The target was a DUF4279 domain-containing protein from Stenotrophomonas.

Target sequence: MSAERMTCDLTLFLKGDALDPHLLTDLLGVQPTKAHAKGRVWTTSGGTEVTEKNGLWMLSLTGGLSDVSSLILRLHAIIEKSCRPVLQLPGVSEAFIDFLVMVPALPSGGADCHLAINHSSVVALGELGLPVEISFSALAASVTQRDKT

Starting minibinder sequence: RRRFNALILEVVPPESPNFIDFVRDFYKLLIEYSSQNPTEEEAKAIIQRFLEEFGLEGKFDKVYPIFVDYLRQ

In silico complex, binder last:
């Protein structure tokens, strides 16, 4: 199992019909990974229009499995700069943290990994007071074997 | 967010230079649109654009049903 194929992606999702992406960027002091207001329209090369049905502001922090605690502490520090809970930010009606872990699948179809979250990071998550969702994705075993060749 | 499973990974070709980024960004795409209820035409457009960004246009028939099934959750 290759360590460079094991990643952790910690994402803050802020959603809301009245969400103003520029205002949230200013209040949080960081550029989002992706953001848009409700009602934003974009068009495909084939002419199909897509209208965003809600507002979004999301920030992703990526690292290896050994970086989990530092990613949590970084997110906590960013949110603390706003000096208020994210659900009290203007236009935010839903907020949660998603934690995506990607590891190589075993030939049997399962996956094996270790995550360690230190005490201070657990406290930091608790202070944020947001739901934390953990998603686990097992990458195809053939990808790991091909990487070695 | 209900069911995150290995089936998403099976539609990504192992030889793709961007397969980890594809999985990460597809997962975020699912979460982004889970609360929007796009029309059928919008959902197709979202997936077509997403696959174009990865050079995986030929995978539409495998990826689109996964996207729609997730949104129905």
């Amino acid at each position: 199992m290759s360590a460079e194929r094991m990643t952790c992606d910690l994402t803050l999702f802020l959603k809301g019909d009245a969400l103003d992406p520029h205002l949230l960027t200013d209040l949080l002091g960081v550029q989002p990974t992706k953001a848009h207001a409700k009602g934003r329209v974009w068009t495909t090369s084939g002419g199909t229009e897509v209208t965003e049905k809600n507002g979004l502001w999301m920030l992703s922090l990526t690292g290896g499995l050994s970086d989990v605690s530092s990613l949590i502490l970084r997110l906590h520090a960013i949110i603390e700069k706003s000096c208020r809970p994210v659900l009290q930010l203007p236009g935010v009606s839903e907020a949660f943290i998603d934690f995506l872990v990607m590891v190589p699948a075993l030939p049997s179809g399962g996956a094996d990994c270790h995550l360690a979250i230190n005490h201070s990071s657990v406290v930091a998550l608790g202070e944020l007071g947001l739901p934390v969702e953990i998603s686990f994705s097992a990458l195809a075993a053939s990808v790991t074997q091909r990487d070695k060749t | 967010r209900r069911r995150f499973n290995a089936l998403i990974l099976e539609v990504v070709p192992p030889e793709s230079p961007n397969f980890i980024d594809f999985v990460r960004d597809f997962y975020k795409l699912l979460i982004e649109y889970s609360s929007q209820n796009p029309t059928e035409e919008e959902a197709k457009a979202i997936i077509q654009r997403f696959l174009e960004e990865f050079g995986l246009e030929g995978k539409f028939d495998k990826v689109y049903p996964i996207f729609v099934d997730y949104l129905r959750q």

All structures and binding effects described here were predicted by computation, and none were measured.

## Mutant 1: Y27F and S35Y

Binding was modelled for Y27F with S35Y, which together weakened it. In the binder's first helix, Tyr27 had hydrogen bonded to the target's Asp98 and Ser135 and rested against Leu100. Phenylalanine, lacking the hydroxyl, kept only the Leu100 contact. In the following loop, binder Ser35 had hydrogen bonded to target Lys15 and Asn54, whereas the bulky tyrosine only grazed Lys15. Either loss could have been responsible, and the starting design remained the parent sequence.

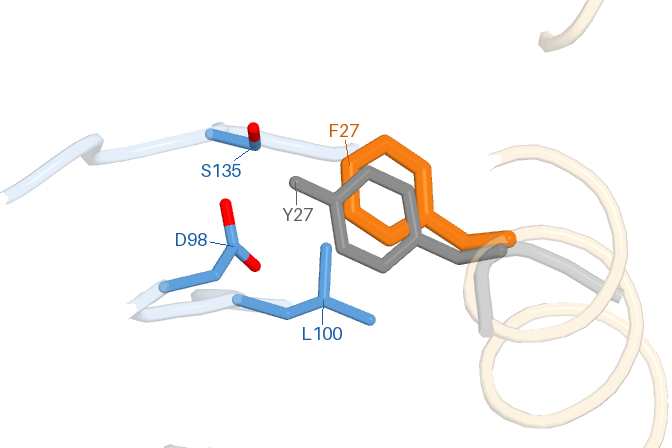
Y27F beside target Asp98, Leu100 and Ser135, with the old side chain gray, the new one orange and target residues blue. The close-ups each come from a single predicted structure, whose polar contacts are dashed; the text goes by what most predictions agree on, which may be fewer bonds.

## Mutant 2: R1Q and S34I

Compared with the parent sequence, the binder carrying R1Q and S34I showed about the same predicted affinity. Neither residue at the binder's N-terminus held a steady contact, and isoleucine gave up only Ser34's faint touch on target Lys15. With so little to lose, both positions appeared tolerant. Neither substitution was kept.

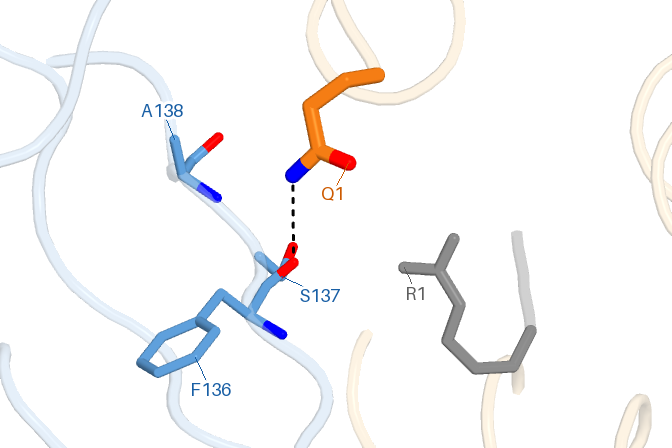
R1Q near target Phe136, Ser137 and Ala138, with the old binder overlaid on the new pose.

## Mutant 3: F4N and I46M

Following F4N and I46M, the target was predicted to be bound less well. Asparagine lost the contact that Phe4, in the binder's opening loop, had made with target Ser137. In the second helix, binder Ile46 had packed against target Trp42 and Val50, while the more flexible methionine only brushed Trp42. Hydrogen bonds to target Asp98 and Asn54 also disappeared. Looser hydrophobic packing may have contributed, and the pair was dropped.

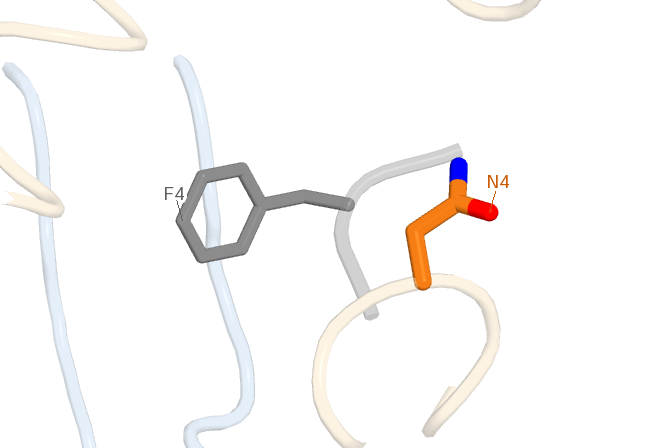
F4N, with the old binder overlaid on the new pose and no target residue near enough to draw.

## Mutant 4: S35T and I46Y

With S35T and I46Y on the binder, computed affinity decreased. Threonine retained a hydroxyl yet lost Ser35's hydrogen bonds to target Lys15 and Asn54, perhaps because its branched side chain sat differently in the loop. Tyr46 still packed against target Trp42 and Val50, but binder Tyr27 lost its hydrogen bonds. The cost could not be assigned to either substitution, and the parent sequence stood.

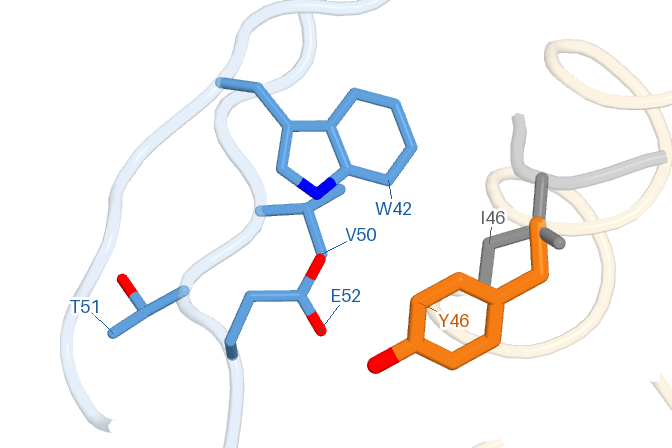
I46Y beside target Trp42, Val50, Thr51 and Glu52.

## Mutant 5: F4L and E52L

The F4L and E52L mutant's predicted affinity stayed roughly level with the parent sequence. Leu4 lost the contact with target Ser137, and Leu52, in the binder's second helix, lost a marginal one with target Ser45. Neither was kept. Since Phe4 seemed dispensable here, suspicion for mutant 3 shifted toward I46M.

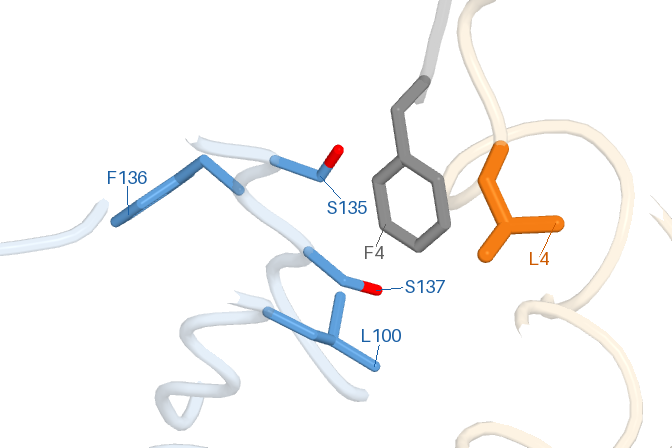
F4L near target Leu100, Ser135, Phe136 and Ser137.

## Mutant 6: S35L and R49F

With S35L and R49F in place, the binder was expected to bind about as well as before. Leu35 could not form serine's side-chain hydrogen bonds, but its backbone bonded to target Asn54 and its side chain met Phe96. In the binder's second helix, Arg49 had lain against target Trp42, close to the like-charged Arg40. Phenylalanine removed that repulsion and packed against Trp42 and Thr44. Gains and losses may have cancelled, and the parent sequence was retained.

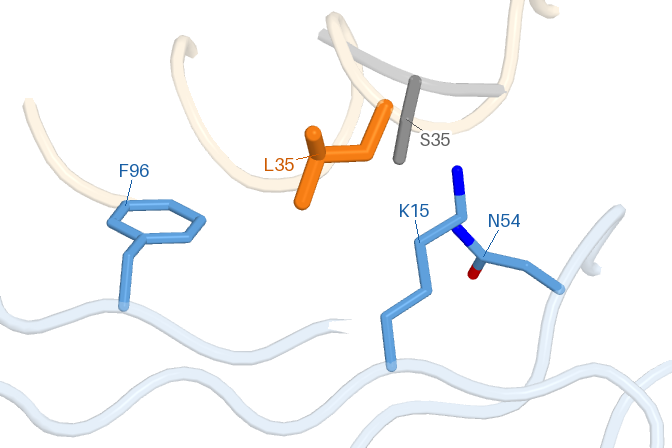
S35L beside target Lys15, Asn54 and Phe96.

## Mutant 7: F4M and P14V

Modelling of F4M with P14V indicated that the pair neither helped nor hurt binding. Met4 lost the contact with target Ser137. Binder Pro14, also in the opening loop, had skimmed target Ser142 and Val143, and valine settled against Ala140 instead. These peripheral exchanges apparently mattered little and were not carried forward.

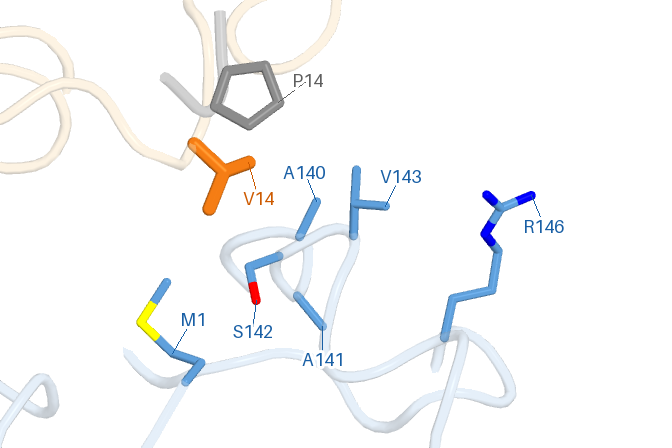
P14V near target Met1, Ala140, Ala141, Ser142, Val143 and Arg146.

## Mutant 8: F4W and Y27F

Relative to the parent sequence, the binder carrying F4W and Y27F showed no real change in predicted affinity. Trp4 found no stable partner. Binder Phe27 again lacked tyrosine's hydrogen bonds, but this time its ring stayed against target Asp98, Leu100 and Ser135. The hydroxyl therefore seemed expendable, making S35Y the likelier problem in mutant 1. The parent sequence was unchanged.

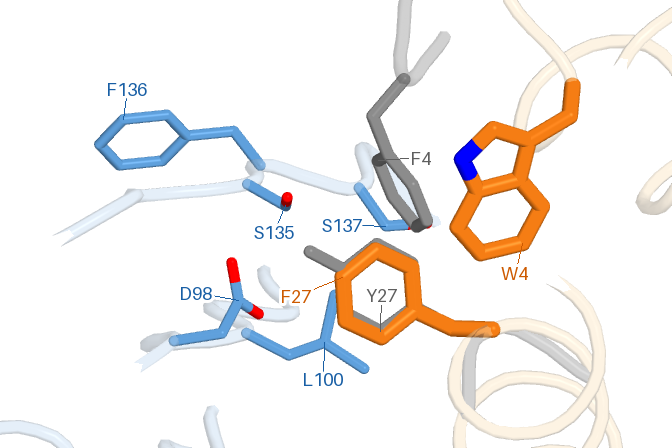
Y27F and F4W with target Asp98, Leu100, Ser135, Phe136 and Ser137.

## Mutant 9: K28F and R49E

After K28F and R49E, the target was predicted to be bound better than by the parent sequence. In the binder's first helix, Lys28 had formed a salt bridge with target Asp9, hydrogen bonded to Ser60 and touched Met58. Phenylalanine traded the polar bonds for packing against Phe13, Met58 and Ser60. Burying a ring on these strands may have been worth more than a salt bridge, whose partners must shed water to pair.

Binder Glu49 removed the positive charge near target Arg40, packed against Trp42 and Thr44, and hydrogen bonded to the side chain and backbone of Ser45. The binder's Glu52 also gained a bond to that serine. Both substitutions made chemical sense, though their contributions could not be separated. This mutant became the parent sequence.

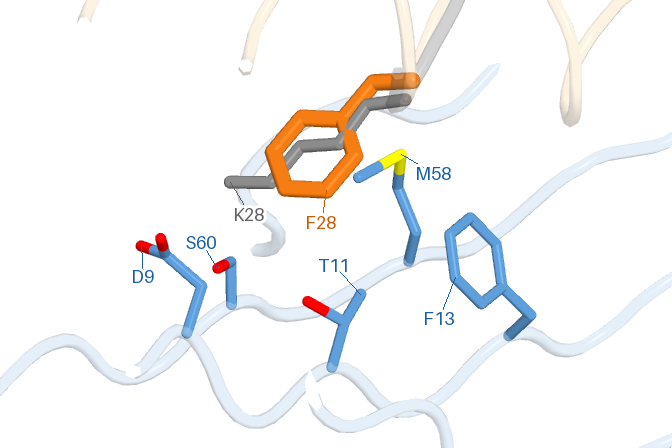
K28F beside target Asp9, Thr11, Phe13, Met58 and Ser60.

## Mutant 10: N5H and Y27H

With N5H and Y27H added, computed affinity increased over the parent sequence. The smaller ring of binder His27 kept tyrosine's hydrogen bond to target Asp98 and its packing against Leu100, while releasing Ser135. Histidine can donate a hydrogen bond from the ring itself, which may suit an acid lying beside a hydrophobic residue. In the opening loop, His5 lost Asn5's hydrogen bond to target Ser137 and only grazed Ser135.

Although binder Val23 gained contact with target Leu139, these changes did not clearly explain the improvement. Both substitutions passed into the new parent sequence.

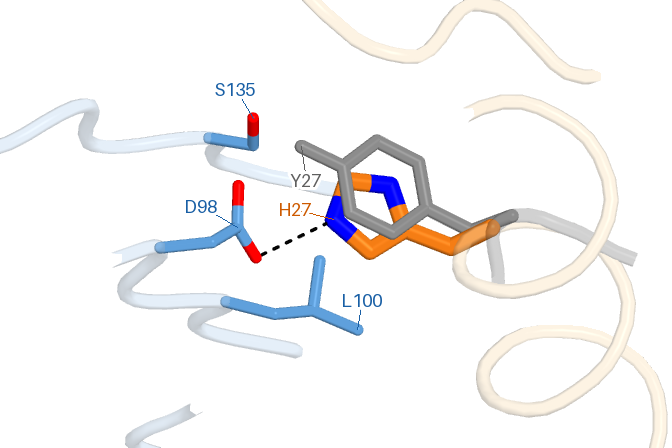
Y27H beside target Asp98, Leu100 and Ser135.

## Mutant 11: I20Q and Q36N

The predicted affinity of the I20Q and Q36N mutant remained close to that of the parent sequence. In the binder's first helix, Gln20 preserved isoleucine's contact with target Met102 and also reached Leu139. In the loop between the helices, Asn36 kept glutamine's hydrogen bonds to target Glu52 and the Lys53 backbone. The shorter amide seemed adequate, but neither substitution was adopted.

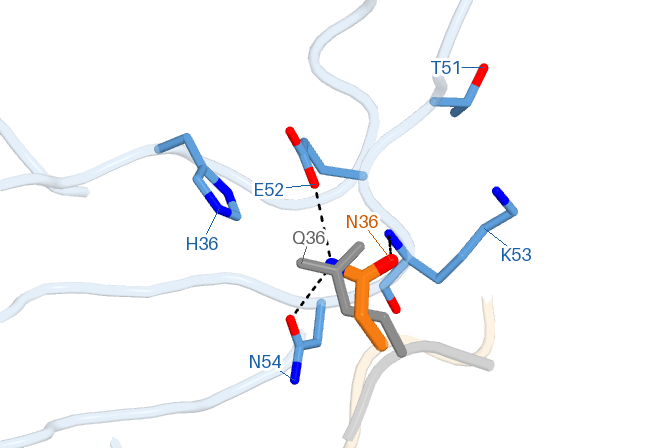
Q36N beside target His36, Thr51, Glu52, Lys53 and Asn54.

## Mutant 12: F19W and A45G

Carrying F19W and A45G, the binder was expected to hold the target much as before. Trp19, in the first helix, lay against target Leu139 as phenylalanine had. In the second helix, removing Ala45's methyl group left only glancing contact with target Thr44 and Thr48. Either both effects were small or they offset each other, and the pair was set aside.

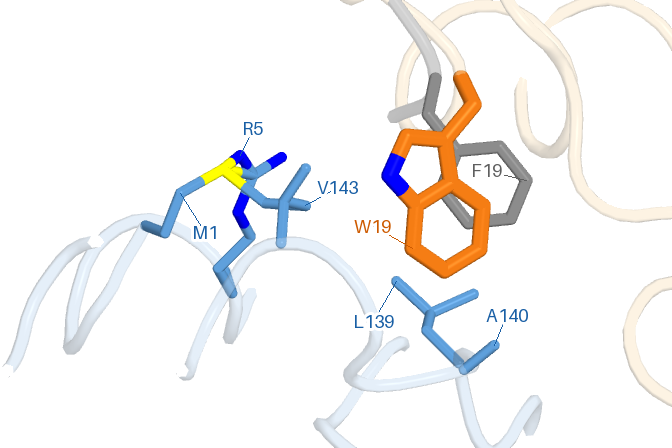
F19W near target Met1, Arg5, Leu139, Ala140 and Val143.

## Mutant 13: S16E and Q36N

Binding was computed for S16E with Q36N, which left it essentially unchanged. Binder loop position 16 had no lasting contact as either serine or glutamate. Asn36 again reproduced glutamine's hydrogen bonds to target Glu52 and Lys53, supporting the idea that either amide fitted. The parent sequence stayed.

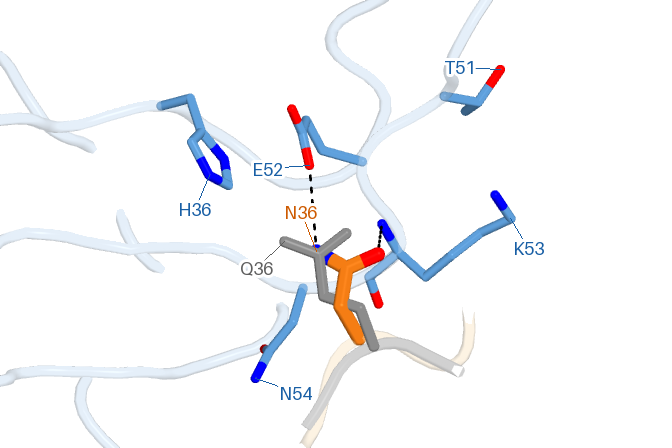
Q36N with target His36 and Thr51 through Asn54.

## Mutant 14: S16E and F19W

Against the parent sequence, the binder carrying S16E and F19W showed similar predicted affinity. Binder Glu16 remained unengaged, and Trp19 again touched only target Leu139. The larger ring found no additional partner, which probably explained the lack of benefit. Neither substitution was retained.

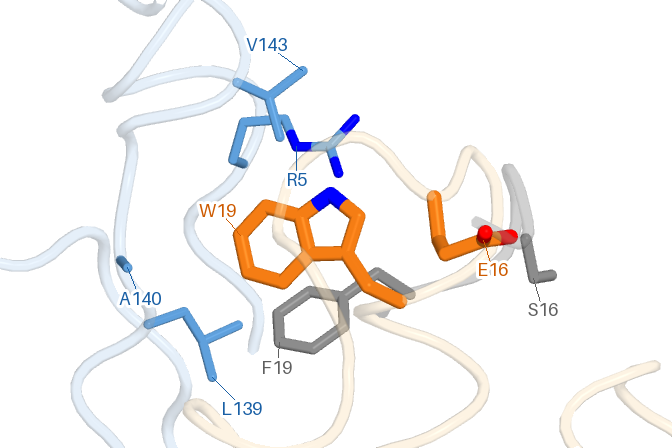
F19W and S16E with target Arg5, Leu139, Ala140 and Val143.

## Mutant 15: P13V and Q36Y

Following P13V and Q36Y, modelled binding to the target was worse. Binder Tyr36 still hydrogen bonded to target Glu52 and packed against Lys53 and Asn54, but it lost the bond to the Lys53 backbone that both amides had made. Nearby, binder Tyr33 stopped packing against target Glu52. Loop position 13 made no steady contact either way, so the tyrosine was the likelier cause, although removing a proline can alter a loop's shape. The mutant was discarded.

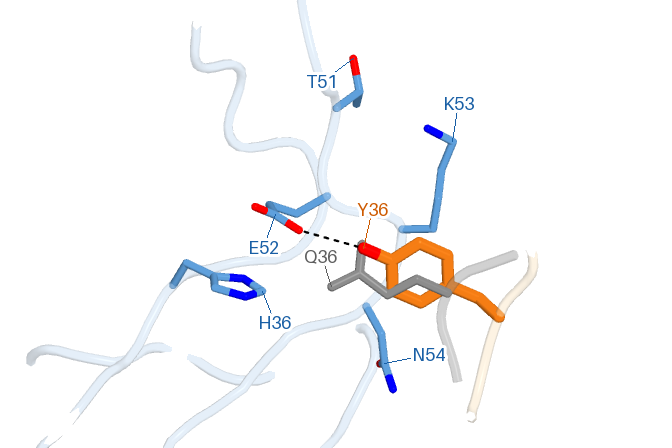
Q36Y beside target His36, Thr51, Glu52, Lys53 and Asn54.

## Mutant 16: L7T and V12E

With L7T and V12E in the binder's opening loop, computed affinity roughly matched the parent sequence. Threonine lost Leu7's light contact with target Phe136 and Ser137, while position 12 had no regular partner before or after. Polar residues thus seemed acceptable here, but they were not carried forward.

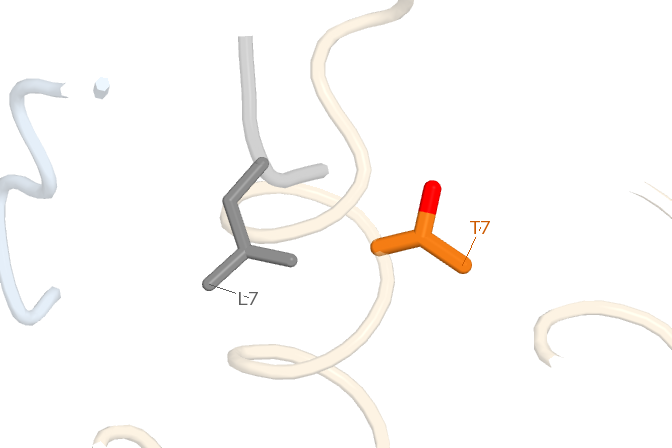
L7T, with the old binder overlaid on the new pose and no target residue close enough to show.

## Mutant 17: L7H and E52D

The L7H and E52D mutant's affinity was predicted to stay about level. Binder His7 made no steady contact. Asp52, one methylene shorter than the binder's Glu52, lost the hydrogen bond to target Ser45 and merely brushed it. That bond apparently contributed little, and the parent sequence was kept.

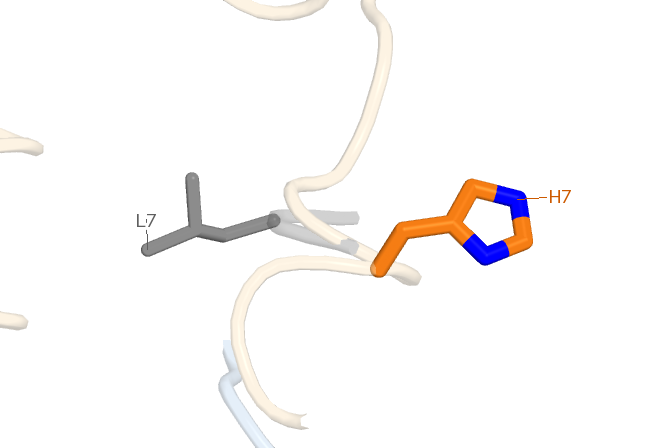
L7H, with the old binder overlaid on the new pose and no target residue within drawing range.

## Mutant 18: H27V and E42W

With H27V and E42W in place, the binder was expected to bind far worse. Val27 still touched target Leu100 but had neither a ring nor a way to hydrogen bond to Asp98. In the second helix, binder Glu42 had formed a salt bridge with target Lys53 and a hydrogen bond to the Thr51 backbone. Tryptophan lost both, simply packing against Val50 and Lys53.

Binder Ser35 and Gln36 also lost hydrogen bonds, to target Lys15, Asn54 and Glu52. This spread of damage may explain the large drop, but neither substitution was tested alone. Both were dropped.

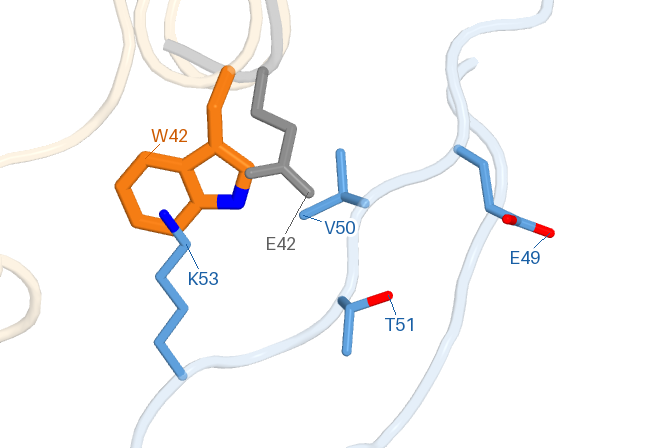
E42W beside target Glu49, Val50, Thr51 and Lys53.

## Mutant 19: L7V and I20M

Modelling of L7V with I20M showed little effect on binding. Binder Val7 lost leucine's faint contacts. The longer Met20 kept target Met102 and also reached Arg5, Thr7 and Leu139, a reminder that broader contact need not raise predicted affinity. The parent sequence was retained.

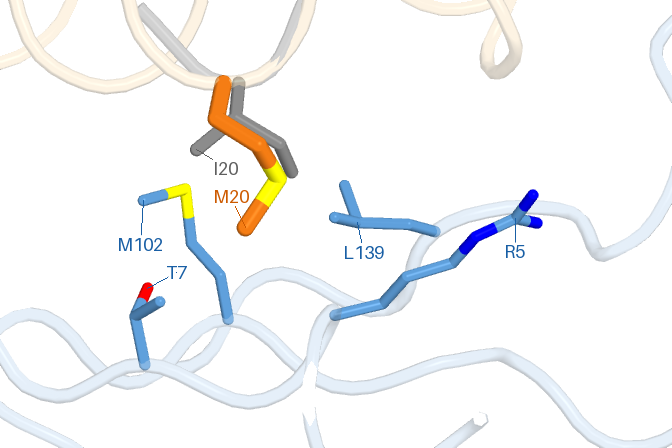
I20M beside target Arg5, Thr7, Met102 and Leu139.

## What the target wanted from a binder

The best design overall was mutant 10, which carried N5H, Y27H, K28F and R49E. It was predicted to bind far better than the starting design, with a confidently modelled interface.

Final sequence: RRRFHALILEVVPPESPNFIDFVRDFHFLLIEYSSQNPTEEEAKAIIQEFLEEFGLEGKFDKVYPIFVDYLRQ

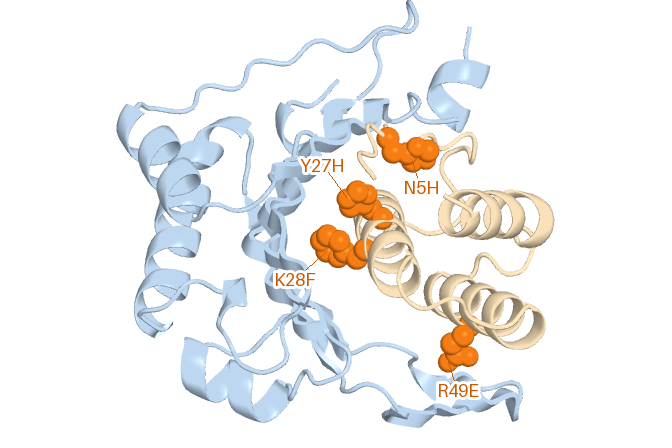
The final complex, with the target pale blue, the binder pale orange and side chains differing from the start as orange spheres.

Along the binder's first helix, the predictions favored a largely hydrophobic face against the target's strands. Phe19, Ile20 and Val23 covered target Met102 and Leu139, and Ile31 met target Phe13 and Phe96. The best design had an aromatic residue at binder position 28, over target Thr11, Met58 and Ser60. Position 27 appeared to need a ring against target Leu100, with histidine also bonding to Asp98.

From the end of that helix onward, the predictions favored mostly polar partners. Binder Glu32 paired with target Lys34, Ser35 bonded to target Lys15 and Asn54, and an amide at position 36 engaged target Glu52 and Lys53. In the second helix, the favored arrangement was Glu42 facing target Lys53, Ile46 against target Trp42 and Val50, and glutamate in place of arginine at position 49, beside target Ser45.

The substitutions to avoid were tyrosine or threonine at binder position 35, tyrosine at 36, methionine or tyrosine at 46, and above all valine at 27 combined with tryptophan at 42. Each was tested in a pair, so individual blame remained an inference. Most changes to the binder's opening loop, and extra reach at positions 19 and 20, made little predicted difference.